# Minibinder variants against a Streptomyces VOC family protein

The target is a VOC family protein from Streptomyces.

Target sequence: MGRELRPTGPARTPVGARRRTARTGRRRRLTGHGHHDVPTRPPTRPPRRTDMSRPRLRHLALVVEDAAAAAHFYCETLQMEEFHQDPDGSRFVTDGYINLALIQRALDGDVPVGFNHFGFEVPDVASTAERLTGHGVAEPVLRGGDRPFAEYRATDPEGNWFDLSEHGFLPPDRRS

Starting binder sequence: GEEERQAAIEKLLAIYHELKGMLQEARAAYEAAGYKSPELKEMIDLLKSMMFATNQAVKALRAQ

Modelled complex:
């Protein structure tokens, strides 16, 4: 897991974009216009197919002082399961859905304890990248050519880092 | 005593920073090799492990 950590120094926002409020599309209510005793309430919408094809938050990364103790805590209290340990002492736990990275804080202390970055499994990185750049942020960057799965790094308008992956964040034997 | 403990901490910090420099160089070499060198990948992993062990030793000495 050769992931870069967001540094504590000045957050670099590579885009000079203004903050934009995304316009939410107004959902139209539909009413039935029958002559019959059929109920006039709009039909209940089926579950959105976007639940199967939309980006899903799959990865959270916390920097911690003691990754072994943190992994033990989550496994004992929230019944998470450890699935990987990096050489740097970082531990990775899962509930079967999320990759929770417990990143061992480095001795020099540049990176603060706490939330560091997150990641989305996406159906298509290219279309996600178009949405991101259409909202004024930089195109996601492919990181680490040694990975068998593509992993992209993106930055939101506030400078928060997040990853994009078409292949997810769990090893194959733990994917649903 | 206390003075020997502090001197050991200082030596370990110096080792940590040397390892960090070596890690940075190994990562650059790995990238230049197109991320295809198993030998450089193994060296990177070993350097990370050594830095972690050094970190743990410093923490243990500071906790005394």
């Amino acid at each position: 897991m050769g992931r870069e950590l967001r540094p504590t120094g000045p957050a670099r926002t590579p885009v000079g974009a203004r903050r934009r409020t995304a316009r939410t599309g107004r959902r139209r209510r539909l009413t039935g216009h029958g002559h019959h005793d059929v109920p006039t309430r709009p039909p209940t919408r089926p579950p959105r197919r976007t639940d199967m094809s939309r980006p899903r938050l799959r990865h959270l990364a916390l920097v911690v002082e003691d990754a072994a103790a943190a992994a033990h805590f989550y496994c004992e209290t929230l019944q998470m399961e450890e699935f990987h340990q990096d050489p740097d002492g970082s531990r990775f736990v899962t509930d079967g859905y999320i990759n929770l990275a417990l990143i061992q804080r480095a001795l020099d202390g540049d990176v603060p304890v706490g939330f560091n970055h997150f990641g989305f499994e996406v159906p298509d990185v290219a279309s996600t990248a178009e949405r991101l750049t259409g909202h004024g942020v930089a195109e996601p960057v492919l990181r680490g050519g040694d990975r068998p799965f593509a992993e992209y790094r993106a930055t939101d308008p506030e400078g928060n880092w997040f990853d994009l992956s078409e292949h997810g964040f769990l090893p194959p034997d733990r994917r649903s | 005593g206390e003075e020997e403990r502090q001197a050991a901490i200082e030596k370990l910090l110096a080792i940590y920073h040397e390892l960090k420099g070596m890690l940075q160089e190994a990562r650059a070499a790995y990238e230049a090799a197109g991320y295809k060198s198993p030998e450089l990948k193994e060296m990177i992993d070993l350097l990370k492990s050594m830095m972690f062990a050094t970190n743990q030793a410093v923490k243990a000495l500071r906790a005394q």

All structures and all effects described here, whether positive, negative or neutral, are computed estimates rather than measurements.

## Trial 1: N55→M

The predicted effect of N55→M, in the binder's second helix, is strongly negative. In the starting design, N55 hydrogen-bonds to the backbone of target R105 and rests against target L107. Methionine is longer and lacks the amide that makes this bond. The variant cannot be placed reliably on the target, so crowding is only a possible explanation. The starting sequence remains the working design.

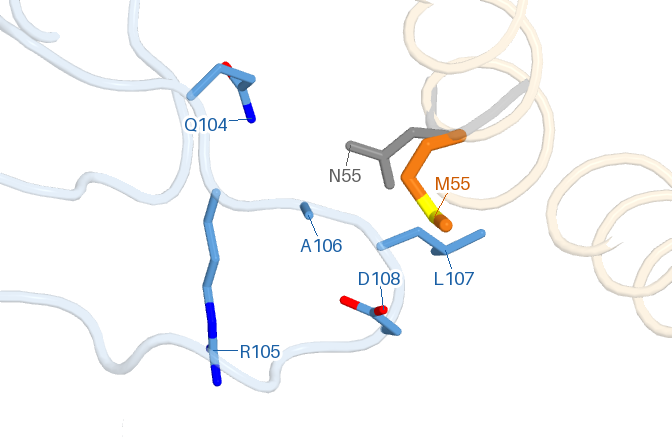
N55→M overlaid on the earlier design's pose, with the old side chain in gray, the new one in orange and target residues Q104 to D108 in blue. The close-ups each come from a single predicted structure, whose polar contacts are dashed; the discussion ignores those that don't recur across predictions.

## Trial 2: F52→H

F52→H, also in the second helix, has a negative predicted effect. Phenylalanine lies against target D88, G89 and Q104, where the glycine's lack of a side chain may leave room for a flat ring. Histidine is smaller and more polar, and probably covers this patch less well, although the variant's modelled position is too uncertain to tell. F52 stays.

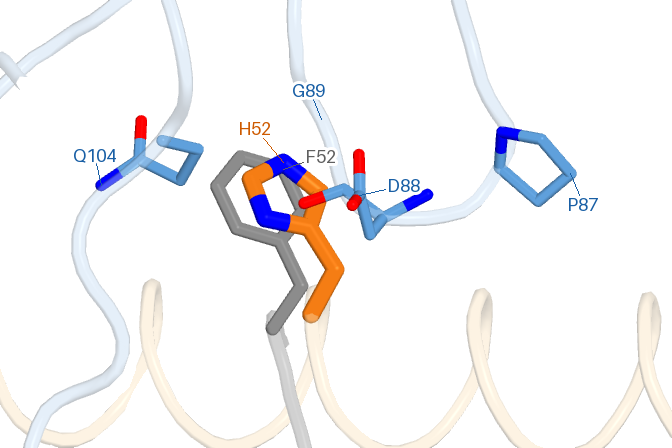
F52→H beside target P87, D88, G89 and Q104.

## Trial 3: Y16→I + K20→Y + K59→Y

Together, Y16→I + K20→Y + K59→Y have a strongly negative predicted effect. On the binder's first helix, Y16 contacts target L107 and D108 and hydrogen-bonds to the L107 backbone, while K20 forms a salt bridge with D108. On the second, K59 bonds to the backbone of target E65.

The mutations remove the ring at position 16 and both lysine charges, and no dependable complex emerges. The loss cannot be assigned to any one of them, and none is kept.

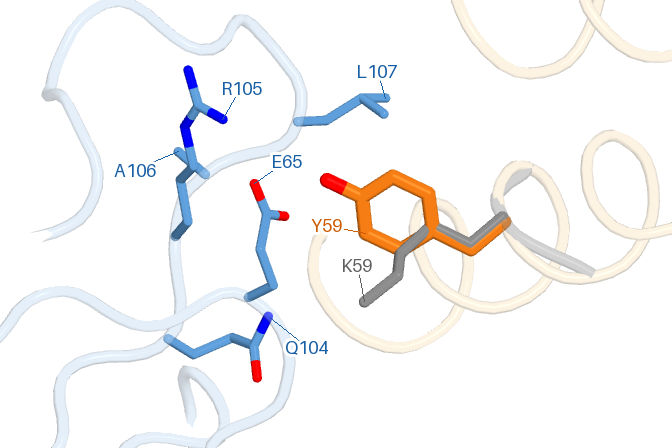
K59→Y overlaid on the earlier design's pose, near target E65 and Q104 to L107.

## Trial 4: V58→W

For V58→W, near the end of the second helix, the predicted effect is negative. Valine makes a compact hydrophobic contact with target L107. Tryptophan is also hydrophobic, but its much larger ring system may not fit beside that leucine. Its own contacts are uncertain, and the working design retains V58.

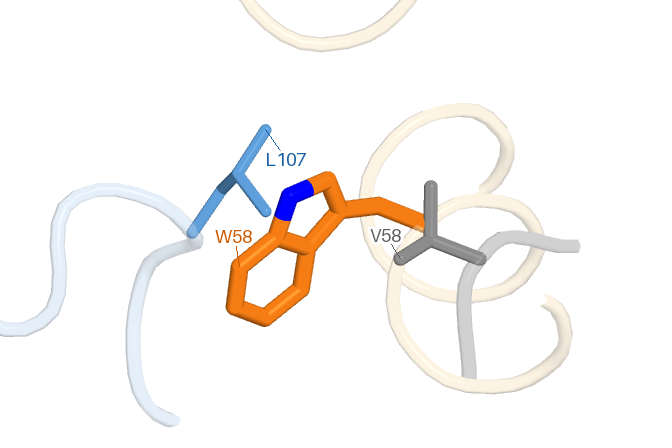
V58→W next to target L107.

## Trial 5: Y16→L

Y16→L produces a large negative effect in the prediction. Leucine has neither the broad ring that tyrosine sets against target L107 and D108 nor a hydroxyl to bond with the L107 backbone. The variant finds no well-defined position on the target, which suggests that hydrophobic character alone is insufficient here. The mutation is dropped.

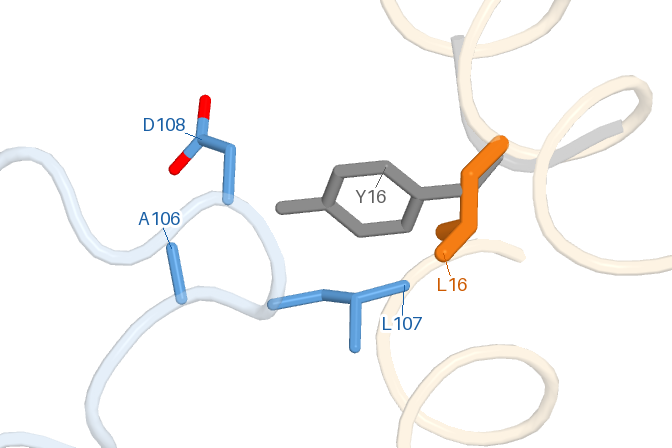
Y16→L overlaid on the earlier design's pose, with target A106, L107 and D108.

## Trial 6: N55→S

With N55→S, the predicted effect is strongly positive. Serine keeps the contact with target L107 but gives up asparagine's hydrogen bond to the backbone of target R105, so its contacts alone do not explain the gain. Given the result with methionine, one reading is that a short side chain lets the helix settle more comfortably against this target loop. N55→S joins the working design.

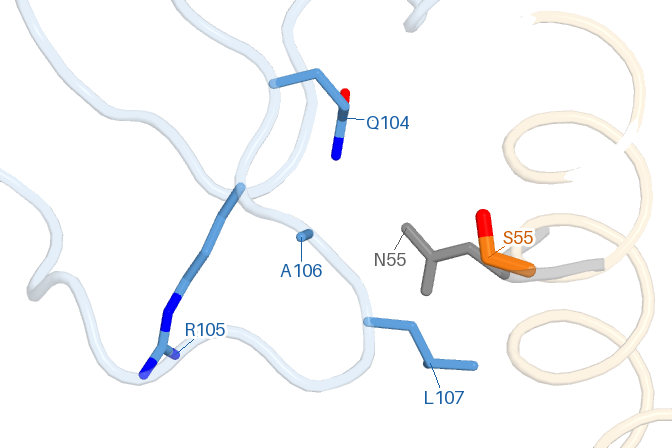
N55→S alongside target Q104, R105, A106 and L107.

## Trial 7: H17→K

H17→K, in the first helix, is predicted to be neutral. In the working design, H17 only grazes target D108. Lysine could in principle pair with that carboxylate, but it makes no lasting contact with the target. Elsewhere, binder K48 picks up a contact with target M1, without evident benefit. Position 17 appears peripheral, and histidine stays.

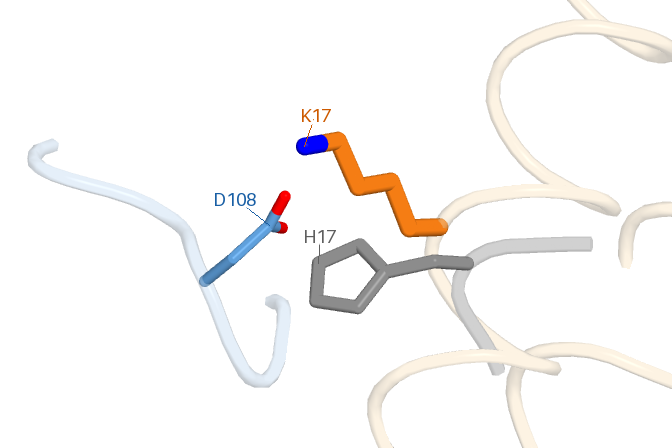
H17→K near target D108.

## Trial 8: L13→I

The prediction is essentially unchanged by L13→I. Both leucine and isoleucine at this first-helix position make only glancing contact with target L107, so a change in branching probably matters little. Binder S55 loses its contact with L107 in this variant, at no apparent overall cost. The working design keeps L13.

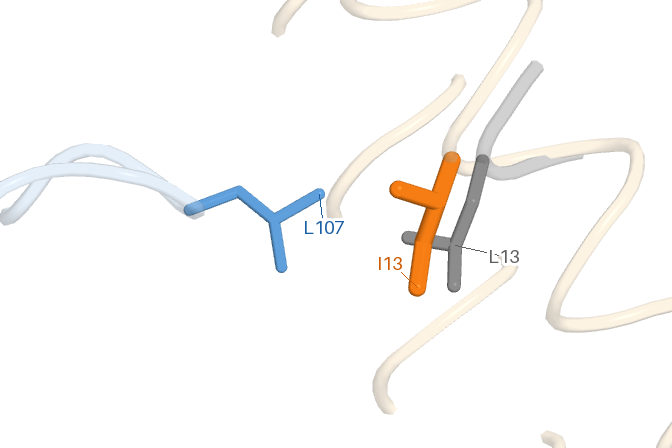
L13→I beside target L107.

## Trial 9: Y16→M

Y16→M has a strongly negative predicted effect. In the working design, which now carries S55, Y16 still lies against target L107 and D108, but its hydrogen bond goes to D108. Methionine is flexible and largely nonpolar, and yields no reliable bound arrangement. As with leucine, the likely problem is losing the ring and hydroxyl together. Y16 is retained.

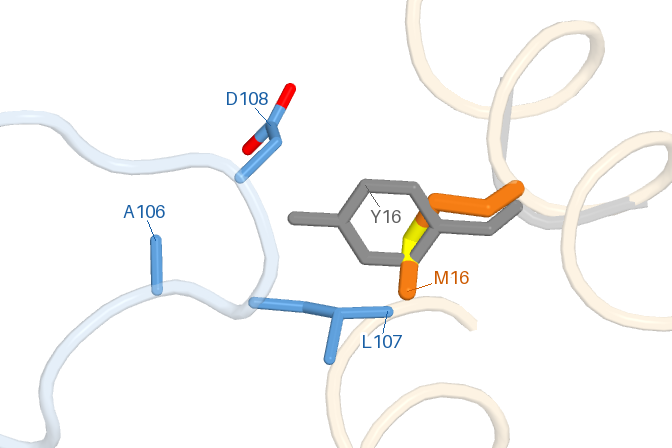
Y16→M overlaid on the earlier design's pose, by target A106, L107 and D108.

## Trial 10: Y16→Q + D45→S + K48→R

The combination Y16→Q + D45→S + K48→R is strongly negative in the prediction. Besides replacing the tyrosine at target L107 and D108, it alters the second helix, where D45 touches target P87 and K48 touches target P87 and D88. The new contacts cannot be established. Earlier results at position 16 make the tyrosine's loss a plausible cause, but the other mutations may contribute. All three are set aside.

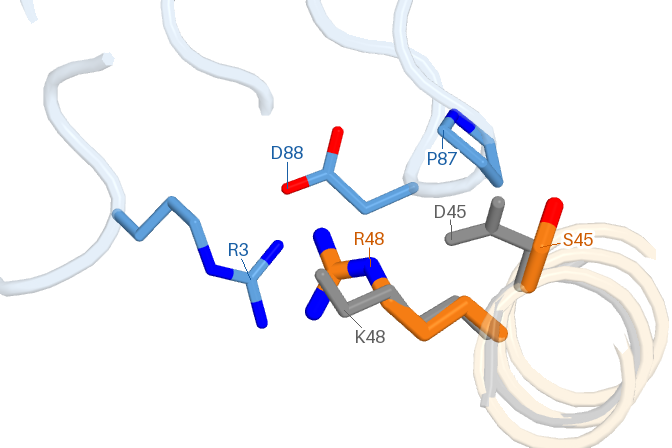
K48→R and D45→S overlaid on the earlier design's pose, with target R3, P87 and D88.

## Trial 11: Y16→F

The predicted effect of Y16→F is negative. Phenylalanine preserves the contacts with target L107 and D108 but, lacking the hydroxyl, loses the hydrogen bond to D108. The penalty is milder than with leucine or methionine. This suggests that both parts of tyrosine count: the ring helps seat the binder, and the hydroxyl adds a polar attachment. Tyrosine stays.

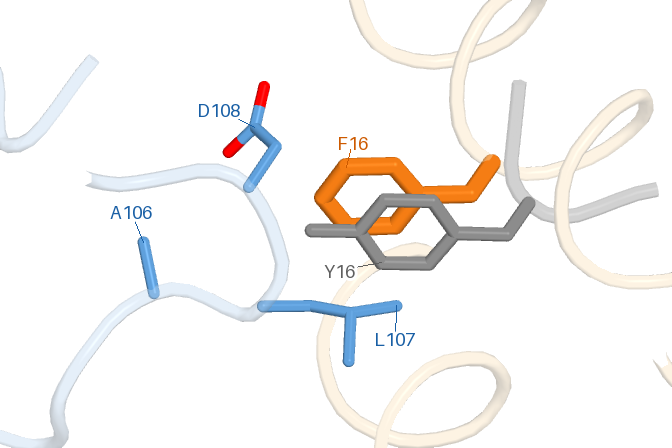
Y16→F with target A106, L107 and D108.

## Trial 12: F52→G

A large negative effect is predicted for F52→G. The mutation removes the whole side chain that covers target D88, G89 and Q104, and the binder's placement becomes uncertain. Glycine also tends to destabilize helices, so both lost surface and a looser second helix could contribute. The working design is unchanged.

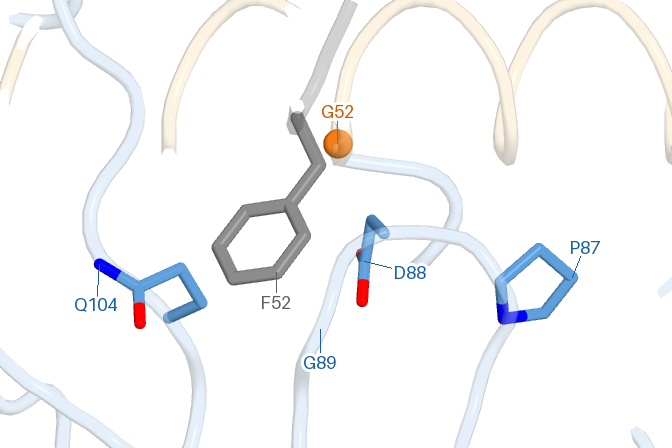
F52→G near target P87, D88, G89 and Q104.

## Trial 13: R27→E + I44→V + K48→T

R27→E + I44→V + K48→T has a positive predicted effect. T48 keeps lysine's contacts with target P87 and D88, and also lies against target R3 and hydrogen-bonds to it. On the first helix, E27 brushes R3, whereas R27 has no persistent target contact. Position 44, on the second helix, has none with either side chain.

Removing two positive charges and adding a negative one may make this region more welcoming to the target's arginine. No mutation is tested alone, so the credit belongs to the set, and all three enter the working design.

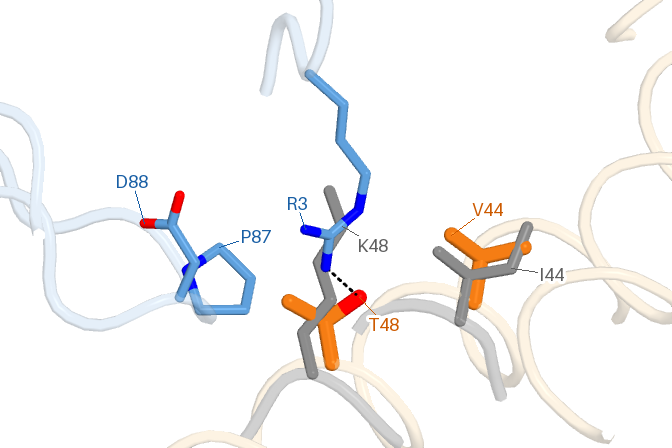
K48→T and I44→V with target R3, P87 and D88.

## Trial 14: Y30→S + D45→L + F52→A

For Y30→S + D45→L + F52→A, the prediction is strongly negative. On the first helix, S30 loses tyrosine's faint contact with target D146. L45 still touches target P87, while A52 reaches target D88 but no longer G89 or Q104. A new salt bridge between binder K41 and target D146 does not compensate. The missing ring at position 52 is a likely contributor, though it is not isolated here. None of the mutations is carried forward.

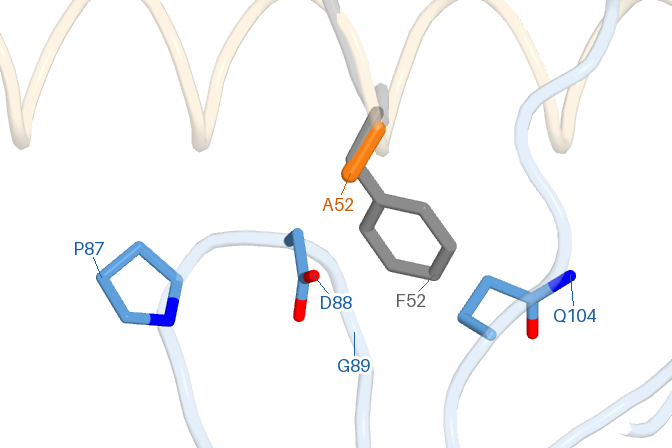
F52→A beside target P87, D88, G89 and Q104.

## Trial 15: Y16→F + Y35→T + K59→A

The joint predicted effect of Y16→F + Y35→T + K59→A is strongly negative. In the working design, Y16 bonds to target D108, and Y35, in the loop between the helices, rests on target G144 and G145. Binder K59 bonds to the backbone of target E65 and touches target L107.

The variant has no trustworthy placement and is not kept. Y16→F alone costs less in the previous working design, hinting that Y35, K59 or both also matter.

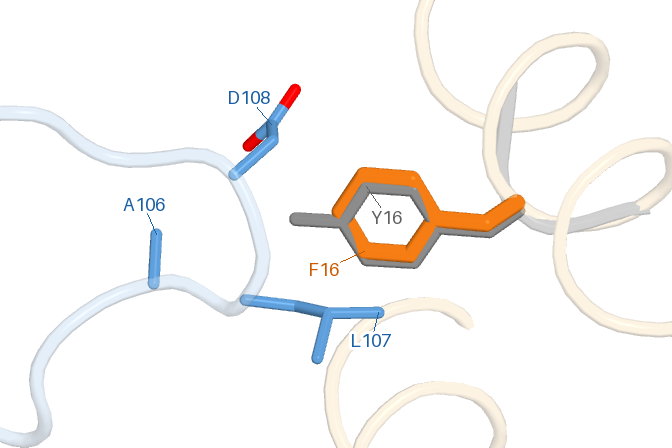
Y16→F overlaid on the earlier design's pose, next to target A106, L107 and D108.

## Trial 16: D45→L + T48→D + K59→N

D45→L + T48→D + K59→N gives a large negative predicted effect. The mutations replace the aspartate touching target P87, the threonine bonded to target R3 and the lysine bonded to the backbone of target E65. Aspartate at position 48 might be repelled by target D88, and asparagine might be too short to reach E65. Without a reliable complex or separate mutations, these remain conjectures. The working design stands.

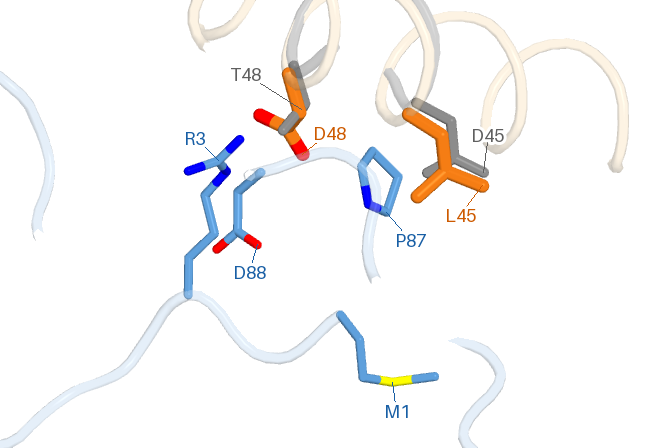
T48→D and D45→L overlaid on the earlier design's pose, with target M1, R3, P87 and D88.

## Trial 17: F52→N

F52→N comes out negative in the prediction. Asparagine maintains contact with target D88 but loses target G89 and Q104. In keeping with the histidine and glycine results, a smaller side chain seems unable to span the surface that phenylalanine covers. F52 is retained.

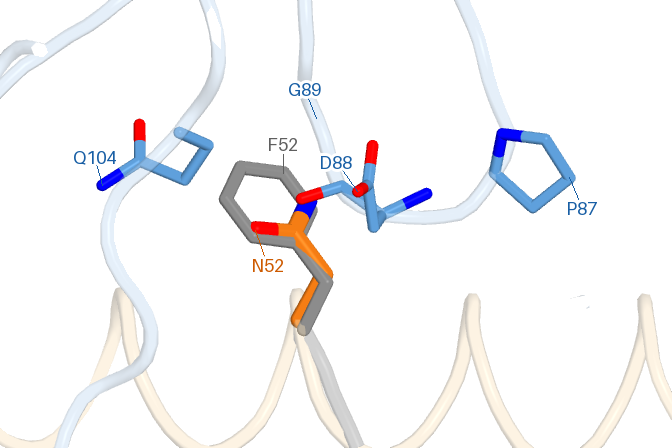
F52→N alongside target P87, D88, G89 and Q104.

## Trial 18: V58→L

With V58→L, the predicted effect is negative. Valine sits against target L107, whereas leucine only skims it despite having an extra carbon. Taken with the tryptophan result, this suggests that a compact shape matters more here than added hydrophobic bulk. Valine stays.

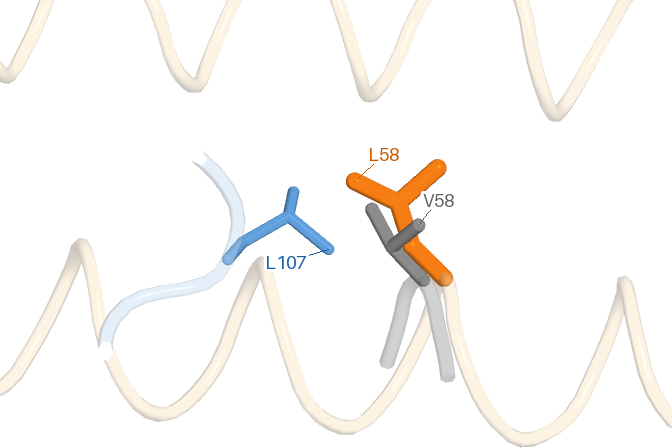
V58→L near target L107.

## Trial 19: M22→Q + T48→K + F52→L

A negative effect is predicted for M22→Q + T48→K + F52→L. Position 22, in the first helix, has no sustained target contact before or after. Restoring K48 preserves the contacts with target P87 and D88 but loses those with target R3, including the hydrogen bond. L52 reaches target D88 and G89 but not Q104. Either loss could contribute, and an indirect effect of Q22 cannot be excluded. The set is not adopted.

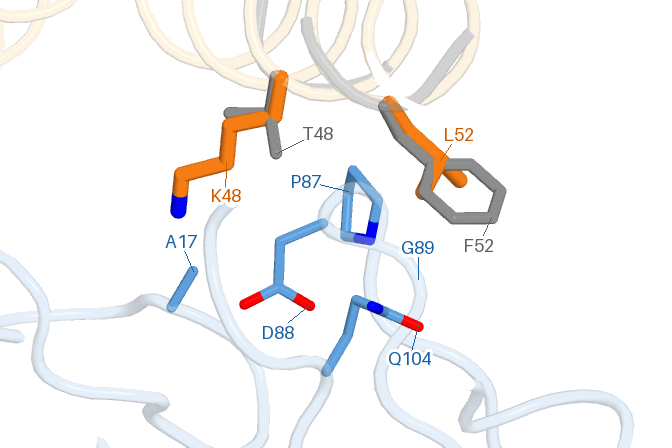
F52→L and T48→K, with the old binder overlaid on the new pose, near target A17, P87, D88, G89 and Q104.

## The final design

The highest-ranked design is the one from trial 13, carrying R27→E + I44→V + K48→T + N55→S. Its predicted effect relative to the start is strongly positive, and its interface is modelled with confidence.

Final binder sequence: GEEERQAAIEKLLAIYHELKGMLQEAEAAYEAAGYKSPELKEMVDLLTSMMFATSQAVKALRAQ

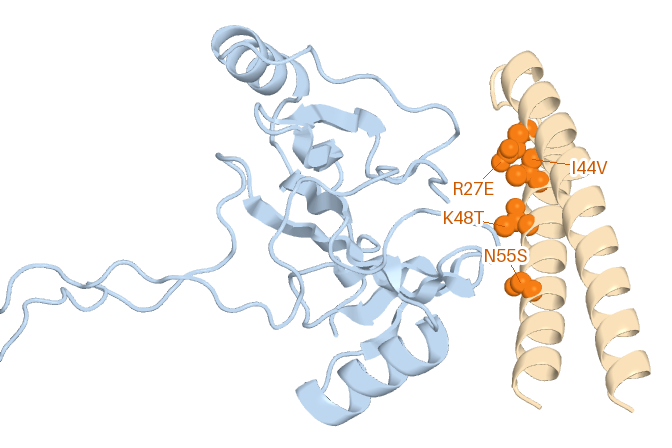
The whole final complex, with the target in pale blue, the binder in pale orange and the side chains that differ from the start as orange spheres.

## What this target wants from a binder

The predictions favor a binder that fits closely around target L107 and D108. Binder position 16 does best with tyrosine, whose ring contacts both residues and whose hydroxyl bonds to D108. Beside L107, compact side chains are preferred: serine at position 55 and valine at 58. Binder K20 adds a salt bridge to target D108, and K59 a bond to the backbone of target E65, although neither is tested alone.

Around target P87, D88, G89 and Q104, the predictions favor phenylalanine at binder position 52, a broad nonpolar ring that reaches from D88 to Q104. Threonine at 48 links this patch to target R3 and is favored as part of a set with E27 and V44. Binder D45 on target P87 and binder Y35 on target G144 and G145 complete the interface, with their individual importance unresolved.

The changes to avoid, according to the predictions, are removing the ring or hydroxyl at binder position 16, shrinking the side chain at 52, and adding bulk at 55 or 58. The mutations tried at the peripheral positions 13 and 17 offer no predicted gain.